Q: The target is a ComF family protein from Geothrix.

Target sequence: MSNNRCPRCALVHGDEACPEATAWELGDALWDYHGGRPPLGALLLPGIKQGEAGWRQALLGRVAKAPLPAWAAEVDAVTAAPSTLHRRWLRGFDLGGEAGRLIAGRLGRPFEATLTKGWLAGRQAARTESERRRLRRRAIALRRGCLPRGIILLVDDVWTTGTTLLRCAQALMEGGAGEVRVLTLFRAL

Starting binder: SKEVEELEKLLKKLYEIALKNSDDPEEKKEYKAYYDYAIKKLKKGDLEKAQYGIALLIIAATDSNPNNPELKEVIDKILEIIFKLKKKNQ

Backbone model:
């Protein structure tokens, strides 16, 4: 059995085609110990999300320095998965957005806050209040006036099931992006 | 406990490997800060807080020397012991 990490899902799996339903061909994480238990992110993220002093700044300092996959240098722009307002544990804190901005700066590419969740997604289509409520709960969409083009690097803090990442990538592709590549800080099962 | 003593030994080894493979004083200060914090918390029995220092030391050391097999071996052992300790504390 091959021990190679899948270039789409960043996990080791069998010889079969990647089982993940992805909208990207290239996905990776900065800090991922394949086969390790517990996953590296599980050791650190709970403290950051609880607001432990200094850990956010230390982690962002590592994002500013971490080796990036070579294919990240080929992107035209960087965006981040949207932060949810329903996660009160992270008030005033958007690790994915902060990481995305740092990575964009390292690559010499623009960072664009292209994606949103909920209410803003439905404003252009002038819909009923029931439809707006559904969009707020479920949808990831482009912010008004954003037109993604070219190769977009989608950044988030942790990759678990990939459901949020898939919805983000679909919104970007539907909005005109030619390709989406995914880079997270951690990969978790 | 026996697992905690082994973890402390492995953390010291990780720190020594990181120092040996760095010539940047700012990196060495960073390694020391994470290492000292982790050891202090382990000696107080606070694995949950020690994990933060351990994770950042691992990240920092591997970013500076990503393909070092000696580092990989030590890190794998550290993670295995943490996994065992977390199972015992369920």
């Amino acid at each position: 059995m091959s021990n190679n990490r899948c270039p789409r899902c960043a996990l080791v799996h069998g010889d079969e085609a990647c089982p993940e339903a992805t909208a990207w061909e290239l996905g990776d994480a900065l800090w991922d110990y394949h086969g390790g238990r517990p996953p590296l992110g599980a050791l650190l993220l709970p403290g950051i999300k609880q607001g432990e002093a200094g850990w956010r700044q230390a982690l962002l300092g590592r994002v500013a320095k971490a080796p990036l996959p070579a294919w990240a240098a080929e992107v035209d722009a960087v965006t981040a998965a949207p932060s949810t307002l329903h996660r009160r544990w992270l008030r005033g804190f958007d690790l994915g957005g902060e990481a995305g901005r740092l990575i964009a700066g390292r690559l010499g590419r623009p960072f664009e806050a292209t994606l949103t969740k909920g209410w803003l997604a439905g404003r252009q289509a002038a819909r009923t209040e029931s439809e707006r409520r559904r969009l707020r709960r479920r949808a990831i969409a482009l912010r008004r006036g954003c037109l993604p083009r070219g190769i977009i690097l989608l950044v988030d803090d942790v990759w678990t099931t990939g459901t949020t990442l898939l919805r983000c990538a679909q919104a970007l592709m539907e909005g005109g992006a030619g390709e989406v590549r995914v880079l997270t800080l951690f990969r978790a099962l | 406990s026996k697992e905690v003593e082994e973890l402390e030994k492995l953390l010291k080894k990780l720190y020594e490997i990181a120092l040996k493979n760095s010539d940047d004083p700012e990196e060495k200060k960073e390694y020391k800060a994470y290492y000292d914090y982790a050891i202090k918390k382990l000696k107080k029995g606070d694995l949950e807080k020690a994990q933060y220092g351990i994770a950042l030391l691992i990240i920092a050391a591997t970013d500076s020397n990503p393909n070092n097999p000696e580092l990989k071996e030590v890190i794998d052992k550290i993670l295995e012991i943490i996994f065992k300790l977390k199972k015992k504390n369920q």

A: Every structure here, and every gain, loss or tie in binding, is computed rather than measured.

Q: The first step is K86Q, in the binder's fourth helix, where Lys86 only grazes the target's Pro38. Would it change predicted binding?

A: No, essentially not. Gln86 brushes the target's Pro38 and Leu43, probably too lightly to matter. The starting design remains the running best.

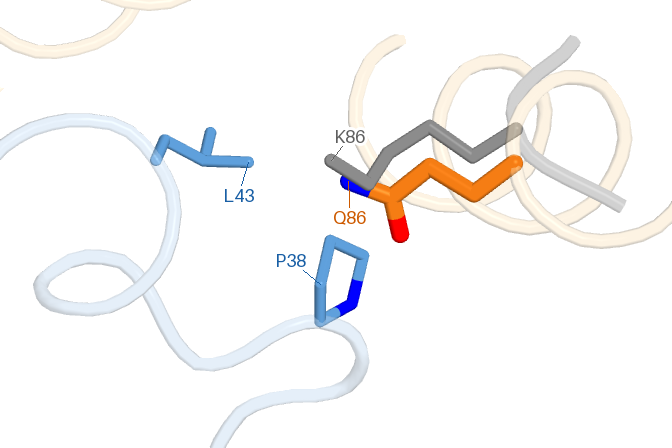
K86Q beside the target's Pro38 and Leu43, with the old side chain gray, the new one orange and target residues blue. The close-ups each come from a single predicted structure, whose polar contacts are dashed; the description keeps to bonds found in a majority of the models.

Q: Tyr52, in the binder's third helix, rests against the target's Leu44, Gly47, Glu52 and Trp55. What does Y52F do to binding?

A: It leaves predicted binding about unchanged and is not kept. Phe52 retains Leu44 and Glu52, while the binder's Lys49 gains a salt bridge to that glutamate. The hydroxyl seems dispensable.

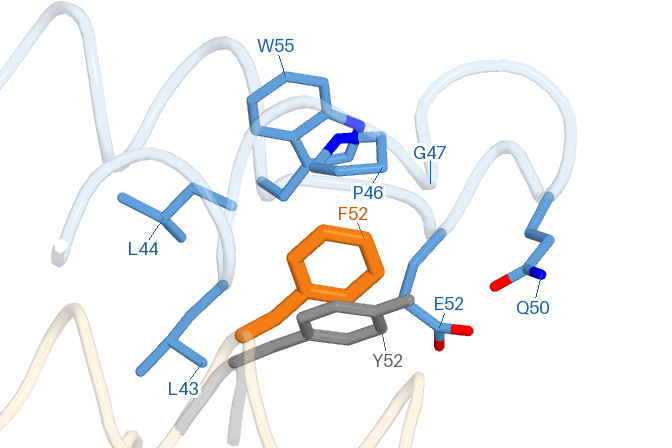
Y52F among the target's Leu44, Gly47, Glu52 and Trp55.

Q: In the running best, Lys49 of the third helix hardly reaches the target's Glu52. Is the K49R variant a stronger binder or a weaker one?

A: A stronger one, by prediction. Arg49 forms a salt bridge with Glu52, probably because its longer reach and broad charged tip meet the carboxylate more readily. This becomes the running best.

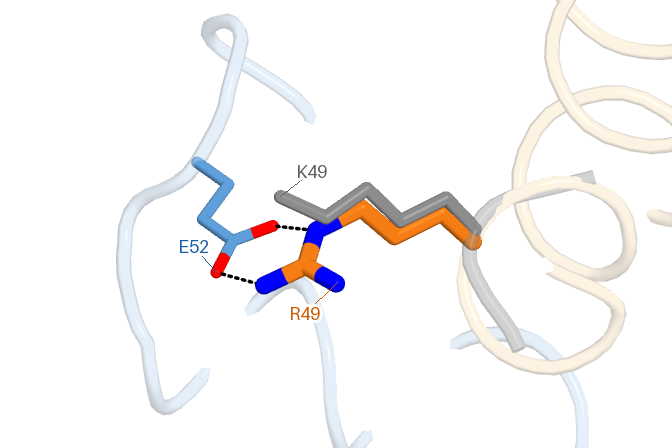
K49R with the target's Glu52.

Q: Leu56, also in the third helix, sits against the target's Leu44, Trp55 and Ala58. Does L56M damage binding?

A: It doesn't; predicted binding improves. Met56 keeps those partners and adds the target's Leu59, suggesting that a longer, flexible chain fills this hydrophobic patch better. The binder's Tyr34 also meets Trp55, and its Asp76 hydrogen-bonds to the target's His34. The running best now carries K49R and L56M.

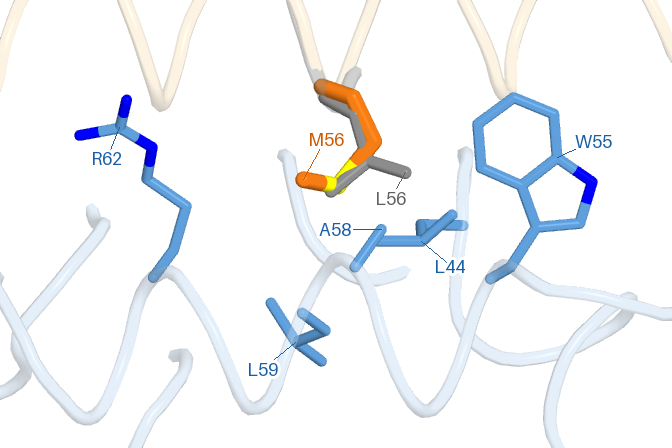
L56M among the target's Leu44, Trp55, Ala58 and Leu59.

Q: Leu11, in the binder's first helix, has no lasting contact with the target. Would L11V strengthen the grip?

A: No, modelled binding stays roughly where it was. Val11 is equally remote, and contacts gained and lost elsewhere have no evident net effect. Leucine stays.

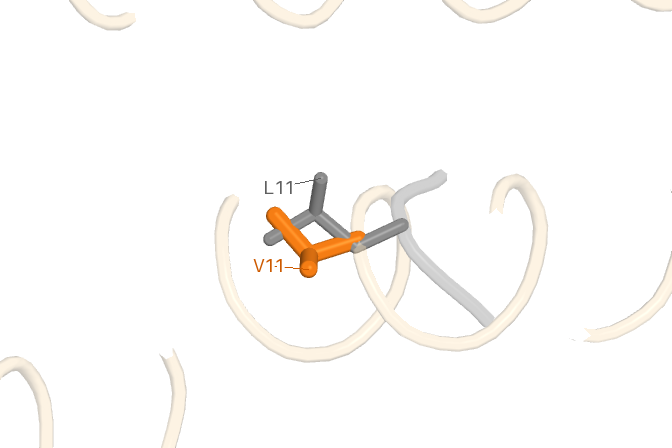
L11V, with no target residue near enough to draw.

Q: Ile58, in the binder's third helix, lies against the target's Tyr33 and Leu40. Is the effect of I58T on affinity positive, negative or null?

A: Strongly negative in the prediction, so it is dropped. Thr58 keeps Leu40 but loses Tyr33, and the binder's Ala60 and Asp76 lose their contacts too. A smaller, polar side chain probably covers this hydrophobic spot poorly.

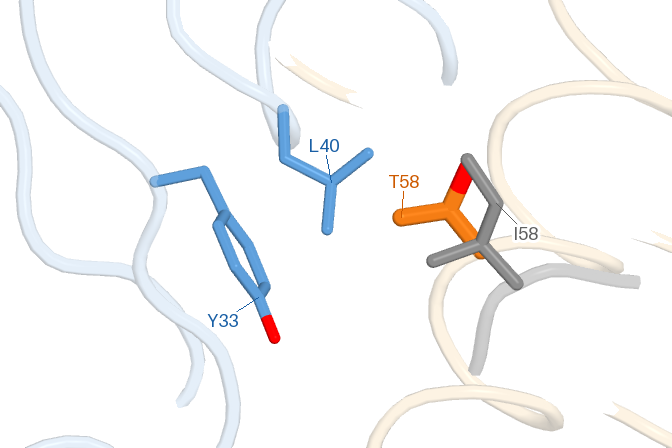
I58T with the target's Tyr33 and Leu40.

Q: Would Y52M, replacing the binder's ring against the target's Leu44, Gly47, Glu52 and Trp55, bind any differently from the running best?

A: No, the estimate is much the same. Met52 reaches all those residues, so hydrophobic bulk appears to serve as well as an aromatic ring. Tyrosine stays.

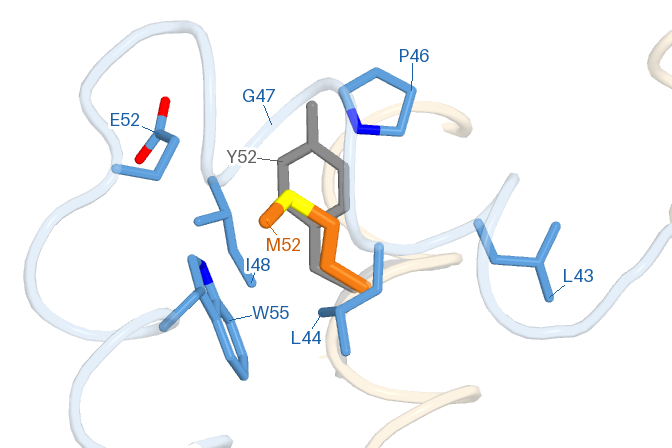
Y52M among the target's Leu44, Gly47, Glu52 and Trp55.

Q: Ala60, in the binder's third helix, touches the target's Arg62. How does A60F affect binding?

A: It impairs predicted binding and is set aside. Phe60 still touches Arg62, and the binder's Met56 and Lys72 even gain contacts, so lost contacts are no explanation. The ring may crowd the arginine.

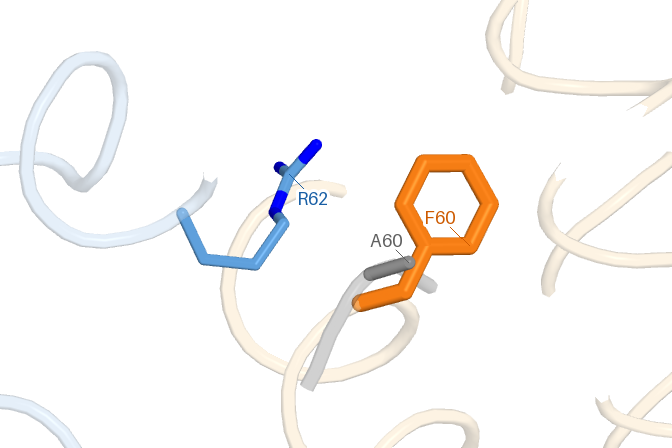
A60F with the target's Arg62.

Q: The binder's Met56 nestles among the target's Leu44, Trp55, Ala58 and Leu59. Does M56I make a stronger or weaker binder than the running best?

A: A weaker one, as modelled, so methionine stays. Ile56 has the same partners, leaving the cause unclear. Since leucine also trails methionine, an unbranched chain may simply fit better.

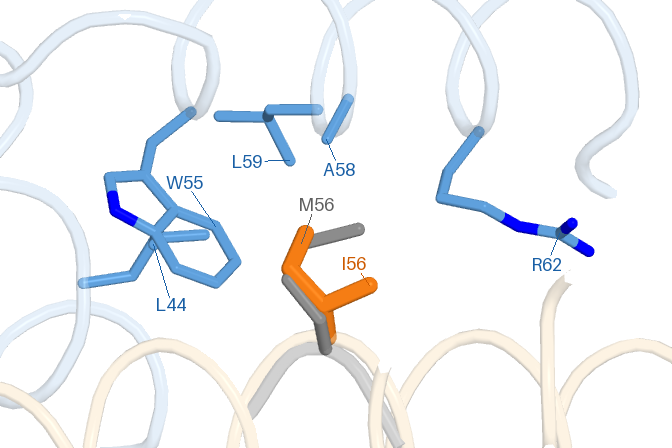
M56I among the target's Leu44, Trp55, Ala58 and Leu59.

Q: Y52F returns, now alongside Arg49 and Met56, with the binder's tyrosine still against the target's Leu44, Gly47, Glu52 and Trp55. Does it harm binding?

A: It doesn't; predicted binding is stable. Phe52 holds those contacts and adds the target's Pro46, again suggesting that the hydroxyl contributes little. The running best is unchanged.

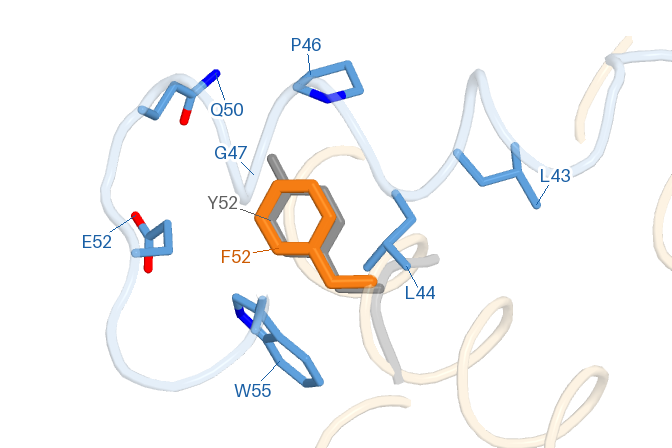
Y52F among the target's Leu44, Pro46, Gly47, Glu52 and Trp55.

Q: Asp63, in the binder's third helix, hydrogen-bonds to the target's Trp31, forms a salt bridge with Arg62 and touches Ala66 and Pro67. Would D63W tighten the grip?

A: No, it is predicted to weaken it greatly and is discarded. Trp63 retains only Ala66 and Pro67. Losing both polar interactions, while forcing in a large ring, is the likely cause.

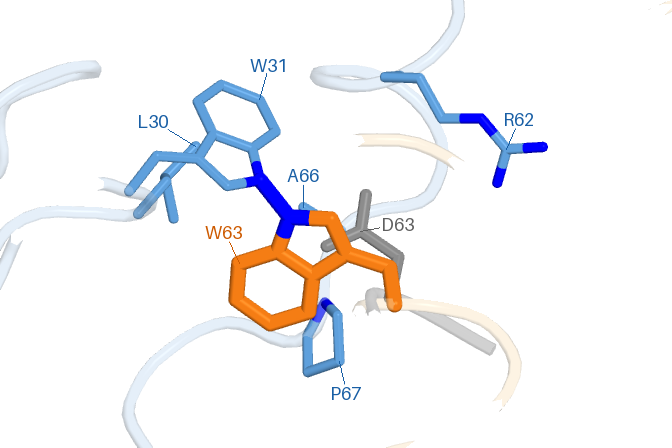
D63W among the target's Trp31, Arg62, Ala66 and Pro67.

Q: Tyr37, in the binder's second helix, leans on the target's Trp55. Is Y37I positive, negative or null for affinity?

A: Null, by the computed estimate. Ile37 also meets Trp55, so this contact apparently needs no ring. The mutation is not carried forward.

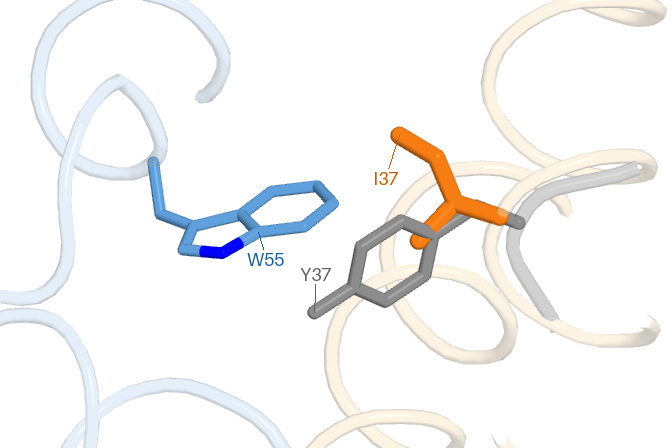
Y37I with the target's Trp55.

Q: The next step is I58L, at the binder's isoleucine against the target's Tyr33 and Leu40. Would the variant bind any differently?

A: Yes, it is expected to bind more weakly, though the drop is smaller than with threonine. Leu58 keeps Leu40 but misses Tyr33, which the binder's Thr62 also loses. Leucine matches isoleucine in size, so shape seems to matter as well as hydrophobicity. Isoleucine stays.

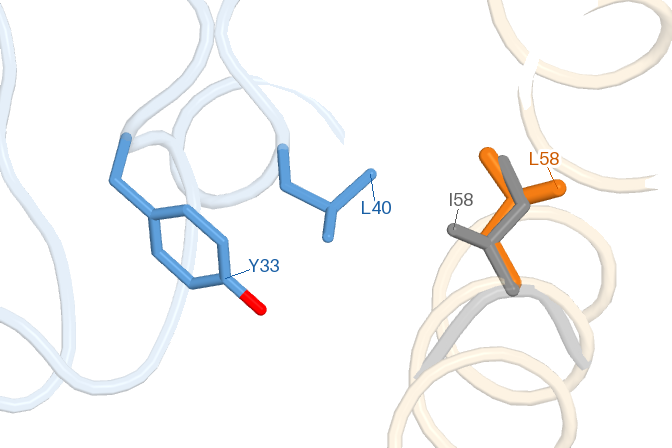
I58L with the target's Tyr33 and Leu40.

Q: Ala55, in the binder's third helix, sits against the target's Leu43. What does A55Q do?

A: It severely impairs predicted binding and is rejected. The complex cannot be modelled reliably, so any new contacts are unknown. Plausibly there is no room for a longer, polar side chain against that leucine.

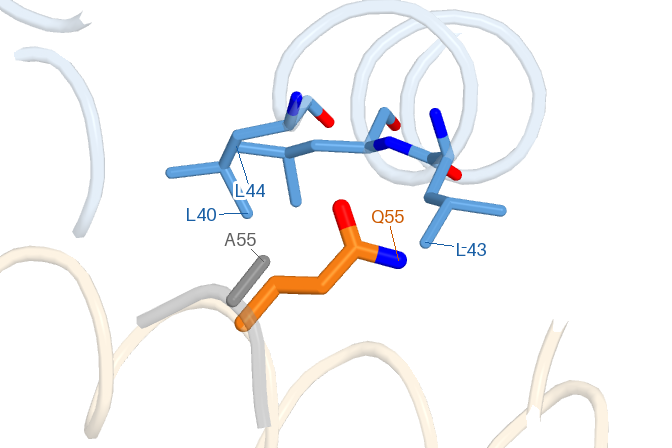
A55Q near the target's Leu40, Leu43 and Leu44.

Q: D63L replaces the binder's aspartate that bonds with the target's Trp31 and Arg62 and touches Ala66 and Pro67. Is the variant stronger or weaker?

A: Weaker in the prediction, though less so than with tryptophan. Leu63 touches the target's Arg62, Lys65 and Ala66 but makes neither the hydrogen bond nor the salt bridge. Both replacements suggest that nonpolar contact cannot make up for the carboxylate, so aspartate stays.

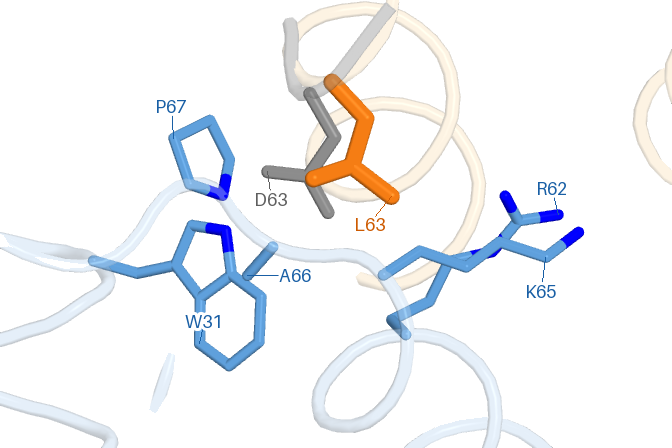
D63L among the target's Trp31, Arg62, Lys65 and Ala66.

Q: Asp76, in the binder's fourth helix, lies against the target's His34 and hydrogen-bonds to it. Does D76N damage binding?

A: It doesn't; modelled binding holds steady, although Asn76 has no persistent target contact. The bond to this loop histidine therefore seems to add little. The mutation is not adopted.

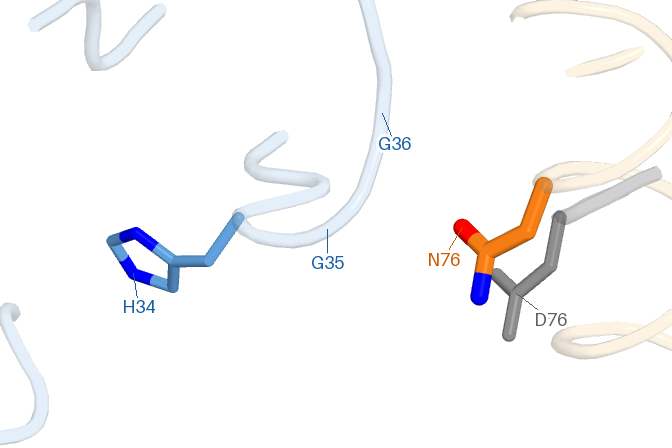
D76N near the target's His34, Gly35 and Gly36.

Q: Lys72, in the same helix, makes no steady contact with the target. Would K72R strengthen the grip?

A: No, predicted binding stays about level, and lysine remains. Arg72 reaches the target's Tyr33, while the binder's Asp76 and Leu79 lose their contacts with His34 and Pro38. These may be minor changes at the edge of the interface.

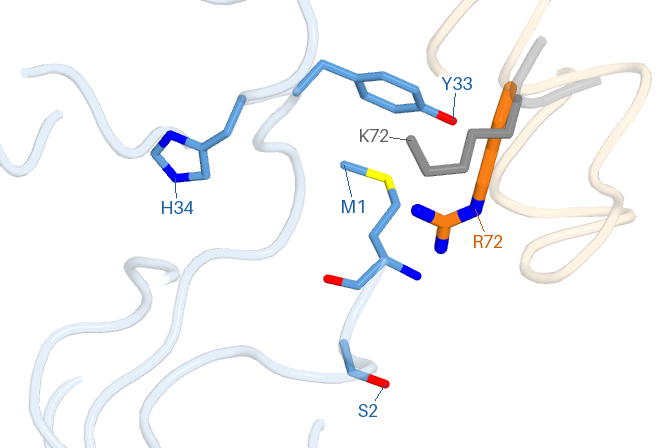
K72R near the target's Tyr33 and His34.

Q: Which design is best overall?

A: The one carrying K49R and L56M. It is predicted to bind better than the starting design, and its interface is modelled with confidence.

Final sequence: SKEVEELEKLLKKLYEIALKNSDDPEEKKEYKAYYDYAIKKLKKGDLERAQYGIAMLIIAATDSNPNNPELKEVIDKILEIIFKLKKKNQ

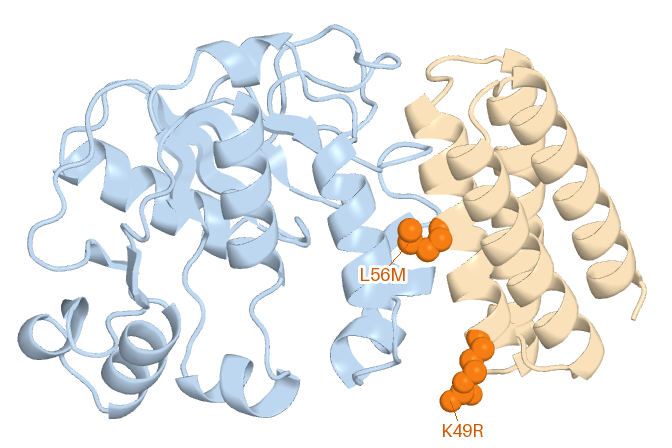
The final complex, with the target pale blue, the binder pale orange and the changed side chains, Arg49 and Met56, as orange spheres.

Q: What does this target want from a binder?

A: The predictions favor a closely fitted hydrophobic face on the binder's third helix, with a charged residue toward each end. Arg49 pairs with the target's Glu52, and Asp63 with its Arg62 and Trp31. Between them, flexible Met56 suits the patch formed by the target's Leu44, Trp55, Ala58 and Leu59, while Ile58 suits its Tyr33 and Leu40. The binder's Ile59 meets the target's Trp31, Leu40, Arg62 and Phe186, but its importance is untested.

Alanine is favored over the larger residues tried at binder positions 55 and 60. Position 52 accepts tyrosine, phenylalanine or methionine, and position 37 tyrosine or isoleucine. The mutations at 11, 72, 76 and 86 make little computed difference.

The predictions argue against bulk at 55 or 60, branched chains at 56, threonine or leucine at 58, and a hydrophobic replacement for the aspartate at 63.